User: The target is a bacterial chorismate mutase, and the binder is a nanobody.

Target sequence: MNGHKRLFGLRGACQCLNEEKDISRQVVELYDELLRRNQLPEADIVSIIFSVTDDLDAKNPAAALRQGGRAGEASLFAVQEARIRGGLERTVRILVHCYLDEDQEIAHVYRNGAEVLRPDRK

Starting nanobody: EVQLVESGGGLVQPGGSLRLSCAASGYKGPFKSYGWYRQAPGKGREFVAAIFLSGSTRYADSVKGRFTISRDNSKNTVYLQMNSLRAEDTAVYYCAALPRDSINTAYWGQGTQVTVSS

Predicted complex (target, then binder):
């Protein structure tokens, strides 16, 4: 067998102040924790999609990650999150498509005010 | 229809205590998580505390050691015990409740005022 890897989607989120420095810091910390918690090498990342709420316009989170020296080979993309009544404000979300062992128990990461969004089940 | 109603706010002296409650109605089964957020005049709404169905908790650094979040699933109610209150804790406090299948949205209460003043 080819090592029993398959494609996963890792998820995370954090709140930020709408400031270039805080968005950059929170995005890098969110990414680093997501990789650490899943023992994920950058080489196994396929793509990373960020979303931002419409009140976060001071920094593109994909740019923040790349300028922080992360995810050099991965495809990065950023979108605006759908505006839904009751949505959490000042939130960056991340989706990482990556290869992990098929038996891997994955961890999603919710930080800095986004904790309420954490999935409660596997 | 899901409704969240906060109570327990008021005027208190610095160093005092208050206990907030938030009762949820109109939702079958327990919420996956509750949170407390607060908004001071002229500022954005900020995170205070969260509690999950597992019982795990998270706190903003500014309230750690002073505030305790808890939940009673039989009453669909979340609580915030606030001790050693300071002037900077003055705000409207909102509870949020997230259904099990929520991706990015919560139900929100209308808020309860907490004023810490001499």

Where on the target does it sit?

Expert: Mainly on the loop from Glu81 to Arg90 and the stretch from Gly113 to Asp120, numbering each chain sequentially. There the target offers hydrophobic Leu88, Val116 and Leu117, bordered by charged residues such as Glu115 and Arg118. All structures and binding effects discussed here are computed predictions, not measurements. Each variant is compared with the template, the best design so far.

User: Is the S33D/F52L variant worse at binding than the starting template?

Expert: Yes, it is predicted to be far worse. Binder Ser33 hydrogen-bonds to the backbone of target Val116, and binder Phe52 rests against target Glu115, Val116 and Arg118. The variant has no reliable pose. Aspartate may suit that backbone poorly, and leucine covers less surface, but their effects cannot be separated.

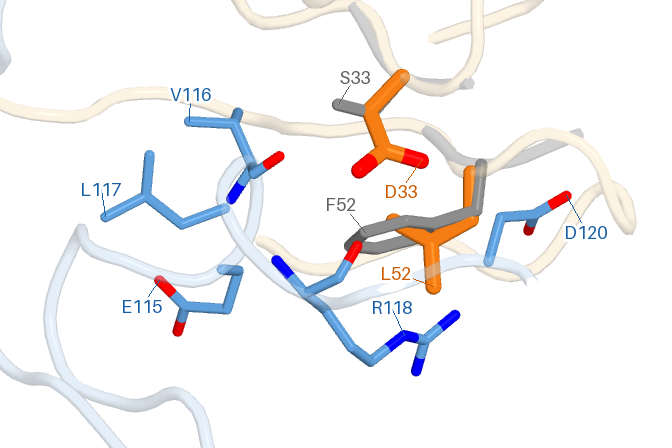
S33D/F52L is overlaid on the template's pose, with old side chains gray, new ones orange, and target residues, including Glu115, Val116 and Arg118, blue. Each close-up shows one of several predicted models, with close polar atoms joined by dashes; the description keeps to bonds found in a majority of the models.

User: Does L98E disrupt association with the target?

Expert: Yes, predicted association is severely disrupted. Leu98, in the binder's CDR3, lies against target Val116 and Leu117, and with glutamate no convincing complex emerges. A charge is probably costly beside these hydrophobic side chains.

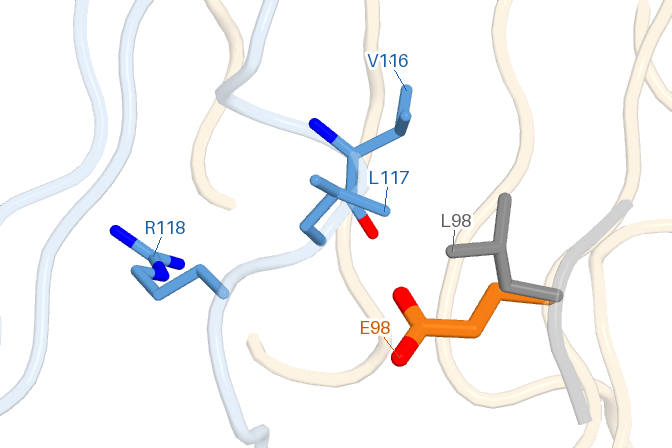
L98E is overlaid on the template's pose near target Val116, Leu117 and Arg118.

User: Does K28T/A106L make this a weaker binder?

Expert: Not weaker; stronger, in fact, by prediction, so it becomes the template. Binder position 28 has no lasting target contact before or after. Binder Leu106 keeps alanine's backbone hydrogen bond to target Gly86 and adds packing on Leu88, Val116 and Leu117. Covering this patch plausibly explains the gain, though neither mutation is tested alone. Elsewhere, binder Ala50 gains packing, while Lys32 loses its hydrogen bonds to the target backbone.

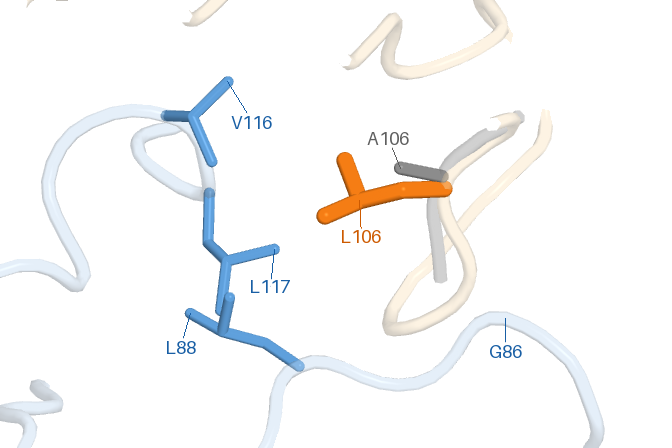
A106L is shown with target Gly86, Leu88, Val116 and Leu117.

User: For T105K, which way does binding move, if at all?

Expert: Downward: predicted binding deteriorates sharply. Binder Thr105 sits against target Gly86, and the lysine variant cannot be placed with confidence. That modest contact does not explain so large a drop.

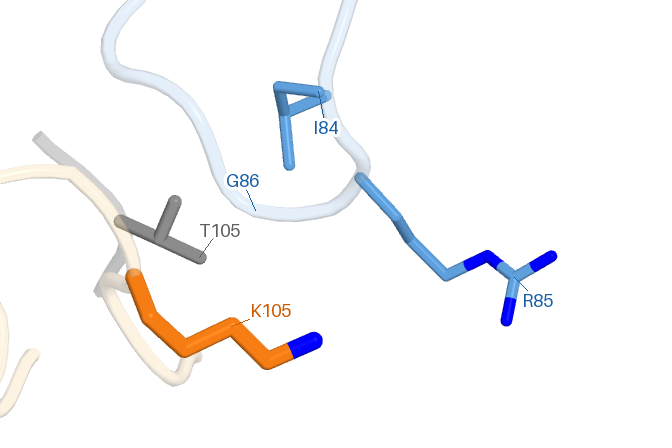
T105K is overlaid on the template's pose beside target Ile84, Arg85 and Gly86.

User: Does K32L/S33F make the association less stable?

Expert: Yes, the modelled association becomes far less stable, with no dependable pose. Binder Lys32 only grazes target Asp120, whereas binder Ser33 bonds to the backbone of target Val116. Phenylalanine lacks the hydroxyl and needs much more room, making it the likelier cause.

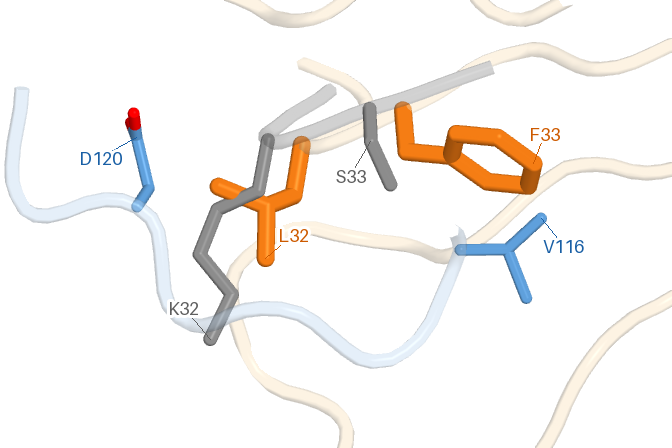
K32L/S33F appears with target Val116 and Asp120.

User: Is K32R/L98E worse at binding than the template?

Expert: Yes, it is predicted to be worse. Binder Arg32, like lysine, just brushes target Asp120. Binder Glu98 hardly reaches target Val116 and Leu117, giving up leucine's packing on the latter. That loss may outweigh the new contacts from binder Phe52 and Ser54 to target Asp120.

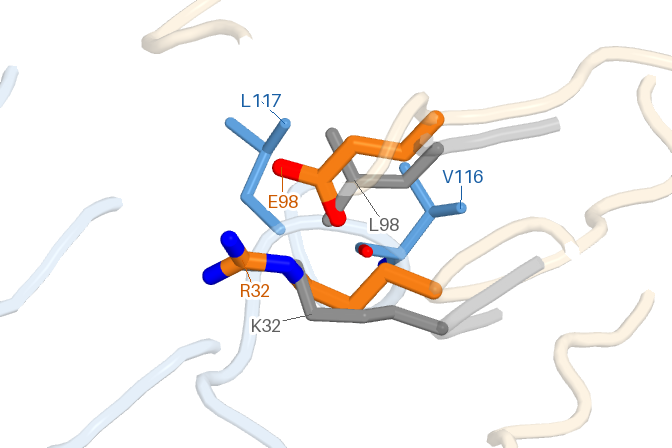
K32R/L98E is shown with target Val116 and Leu117.

User: Does S54D disrupt association?

Expert: No, predicted association is promoted, and this variant is the new template. In the binder's CDR2, Ser54 touches target Lys122, while its replacement forms a salt bridge with target Arg118. The mutation comes alone, so the gain belongs to it, most likely through pairing opposite charges. Binder Lys32 also settles against target Pro119.

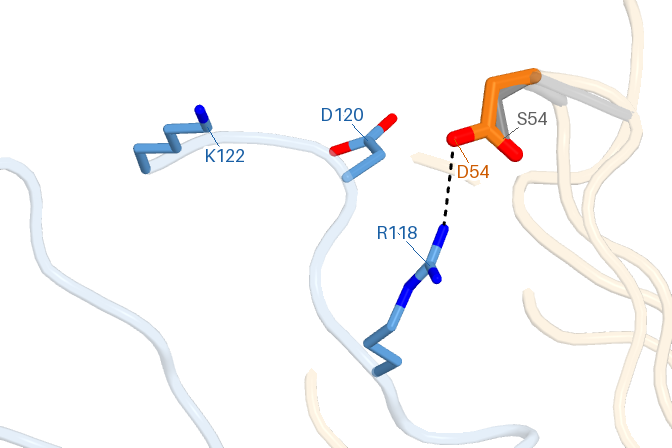
S54D appears with target Arg118, Asp120 and Lys122.

User: Would Y34R/L98I make the nanobody a weaker binder?

Expert: Yes, a weaker binder is predicted. Binder Tyr34 skims target Val116, and arginine finds no steady partner. Binder Ile98 keeps the contact with target Leu117 and adds Val116, so the cost may lie elsewhere: binder Arg45 loses its salt bridge to target Glu89, and binder Ala50 leaves target Glu115.

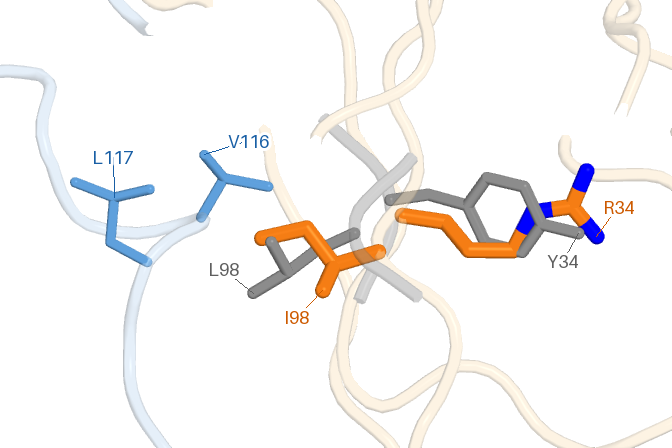
Y34R/L98I is drawn with target Val116 and Leu117.

User: For Y34M/A50E, what is the direction of any change?

Expert: Steeply downward: computed binding deteriorates, and no trustworthy pose remains. Binder Tyr34 has only a marginal contact, but Ala50 fits against target Glu115 and Val116. A glutamate there could crowd the site and repel Glu115, although the methionine may contribute too.

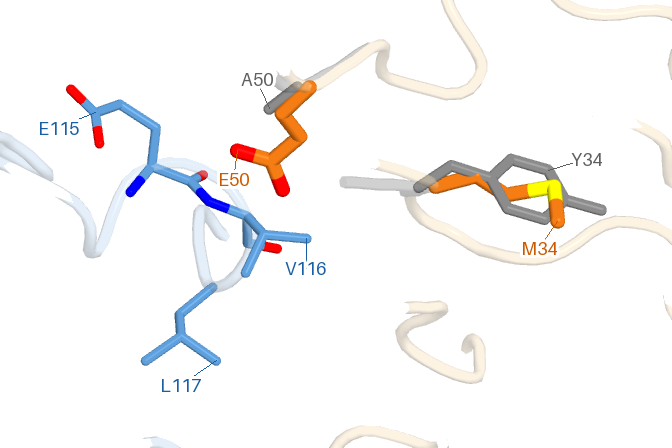
Y34M/A50E is overlaid on the template's pose near target Glu115, Val116 and Leu117.

User: Does S56R make the association less stable?

Expert: Yes, far less stable in the prediction. Binder Ser56 hydrogen-bonds to target Arg118, while arginine loses that bond and merely grazes target Pro119. Binder Ser33 and Phe52 also lose packing on target Val116. Repulsion between the two arginines is a reasonable explanation.

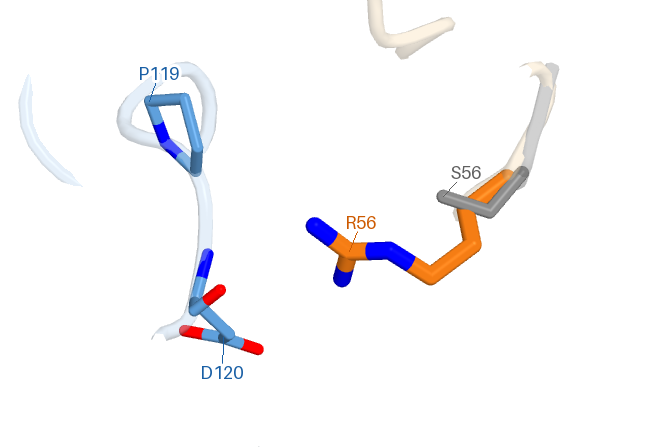
S56R is shown near target Pro119 and Asp120, with the template overlaid on the variant's pose.

User: Is A50V/L106K worse at binding than the template?

Expert: Yes, it is predicted to be much worse, and its placement is uncertain. Lysine would bring a charge to where binder Leu106 covers target Leu88, Val116 and Leu117. Valine might also be too bulky where binder Ala50 meets target Glu115 and Val116.

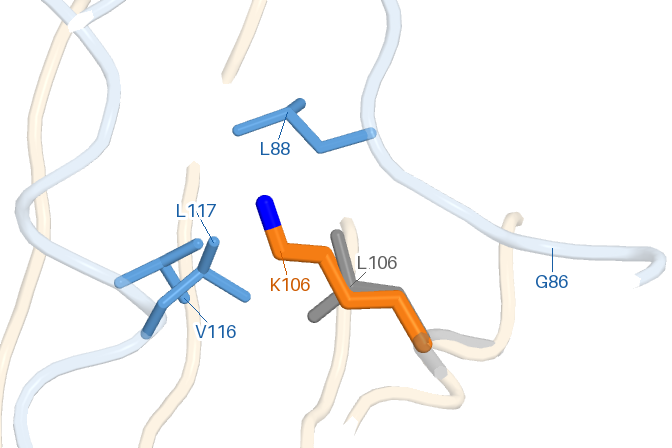
L106K is overlaid on the template's pose by target Gly86, Leu88, Val116 and Leu117.

User: Does Y34K/L106K disrupt association?

Expert: Yes, modelled association is badly disrupted, again without a credible pose. Binder Tyr34 has little contact to lose, unlike Leu106. Both variants carrying L106K fare very poorly, suggesting that the hydrophobic patch rejects a charge, though neither isolates it.

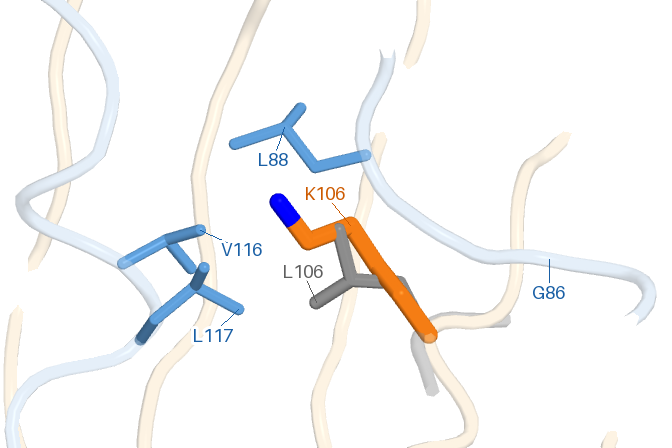
Target Gly86, Leu88, Val116 and Leu117 are drawn with L106K, overlaid on the template's pose.

User: Does R58K leave us with a weaker binder?

Expert: Yes, a far weaker one is expected. Binder Arg58 lies against target Glu115, close to the like-charged Arg118. Lysine keeps the charge, yet yields no reliable complex. Arginine's broad, flat guanidinium group may matter, but the contacts do not settle this.

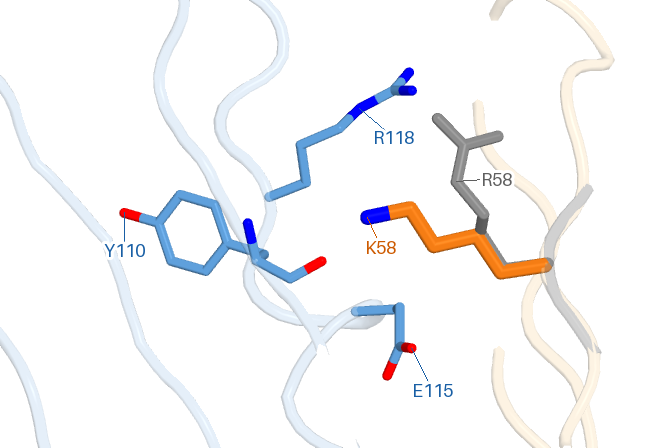
R58K is overlaid on the template's pose near target Tyr110, Glu115 and Arg118.

User: For Y34H/L98M, which way does binding go?

Expert: Downward: predicted binding deteriorates. Binder Met98 preserves the packing on target Leu117, while binder His34 loses tyrosine's faint touch on target Val116. Binder Ala50 and Phe52 also come away from that valine, which a new hydrogen bond from binder Asn104 to target Arg93 apparently cannot offset.

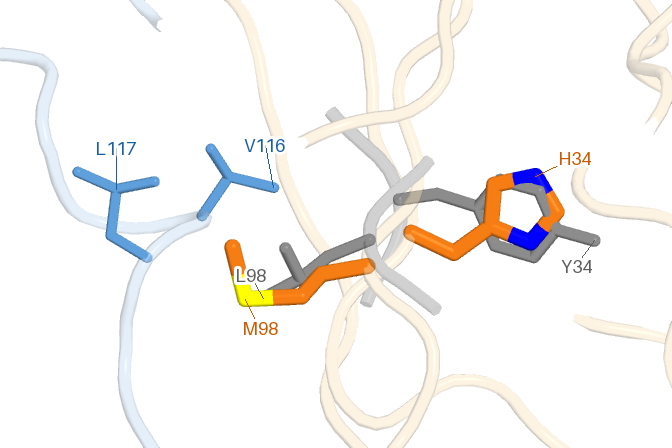
Y34H/L98M appears with target Val116 and Leu117.

User: Does S56D/T105K make the association less stable?

Expert: No, predicted association becomes more stable, and the template takes on both mutations. Binder Asp56 replaces serine's hydrogen bond to target Arg118 with a salt bridge. Binder Lys105 trades threonine's contact with target Gly86 for packing on Ile84 and a hydrogen bond to the Arg85 backbone. T105K alone fares very poorly on an earlier template, so either Asp56 compensates for it or its effect depends on the surrounding sequence.

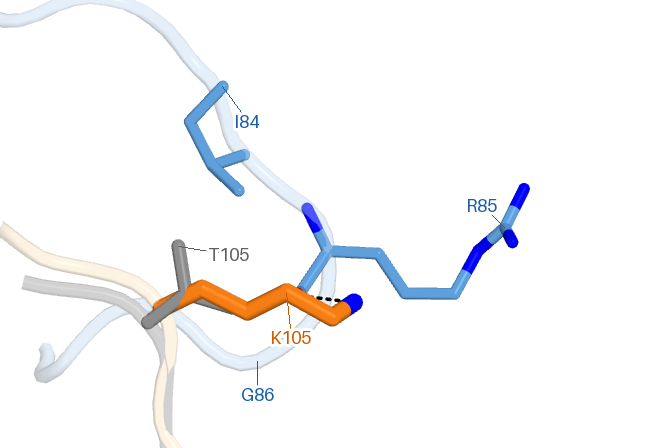
T105K is shown with target Ile84, Arg85 and Gly86.

User: Is D54S/L106F worse at binding than the template?

Expert: Yes, it is predicted to be far worse. Binder Ser54 gives up the salt bridge and scarcely reaches target Arg118. Binder Phe106 keeps leucine's partners, but Arg45 loses its salt bridge to target Glu89, and binder Lys105 its bond to target Arg85. The missing charge probably hurts, and the larger ring may shift the fit.

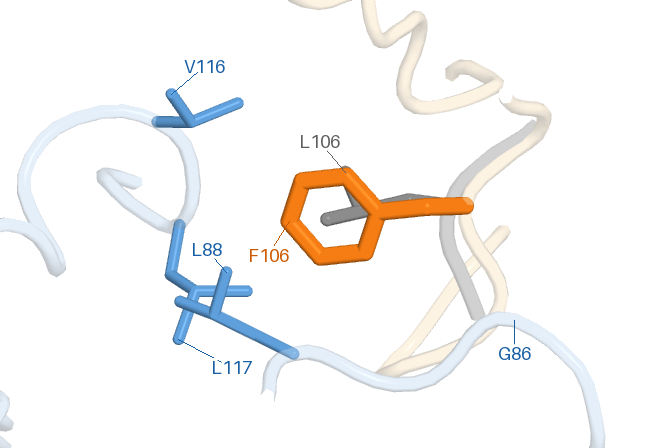
L106F is drawn with target Gly86, Leu88, Val116 and Leu117.

User: Which design is best overall?

Expert: The one carrying K28T/S54D/S56D/T105K/A106L. It has a confidently modelled interface and is predicted to bind far better than the start.

Its sequence: EVQLVESGGGLVQPGGSLRLSCAASGYTGPFKSYGWYRQAPGKGREFVAAIFLDGDTRYADSVKGRFTISRDNSKNTVYLQMNSLRAEDTAVYYCAALPRDSINKLYWGQGTQVTVSS

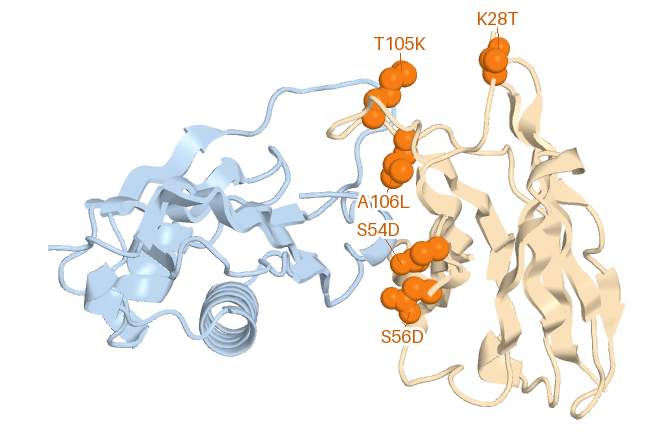
The whole complex shows the target in pale blue and the binder in pale orange, with mutated side chains as orange spheres.

User: What does this target want from a binder?

Expert: The predictions favor hydrophobic cover for target Leu88, Val116 and Leu117, supplied by leucines at binder positions 98 and 106, and negative charge beside target Arg118, supplied by aspartates at binder positions 54 and 56. They also favor keeping the binder's small Ser33 and Ala50, aromatic Tyr34 and Phe52, and Arg58, although only the last is tested alone. Binder Lys105 is favored only in a design that has both aspartates. The binder's framework residues Tyr37, Arg45, Phe47 and Trp108 support the interface, but are never varied.

On the binder, the predictions argue against charge at 98 or 106, arginine at 56, and probably bulky or acidic side chains at 33 and 50.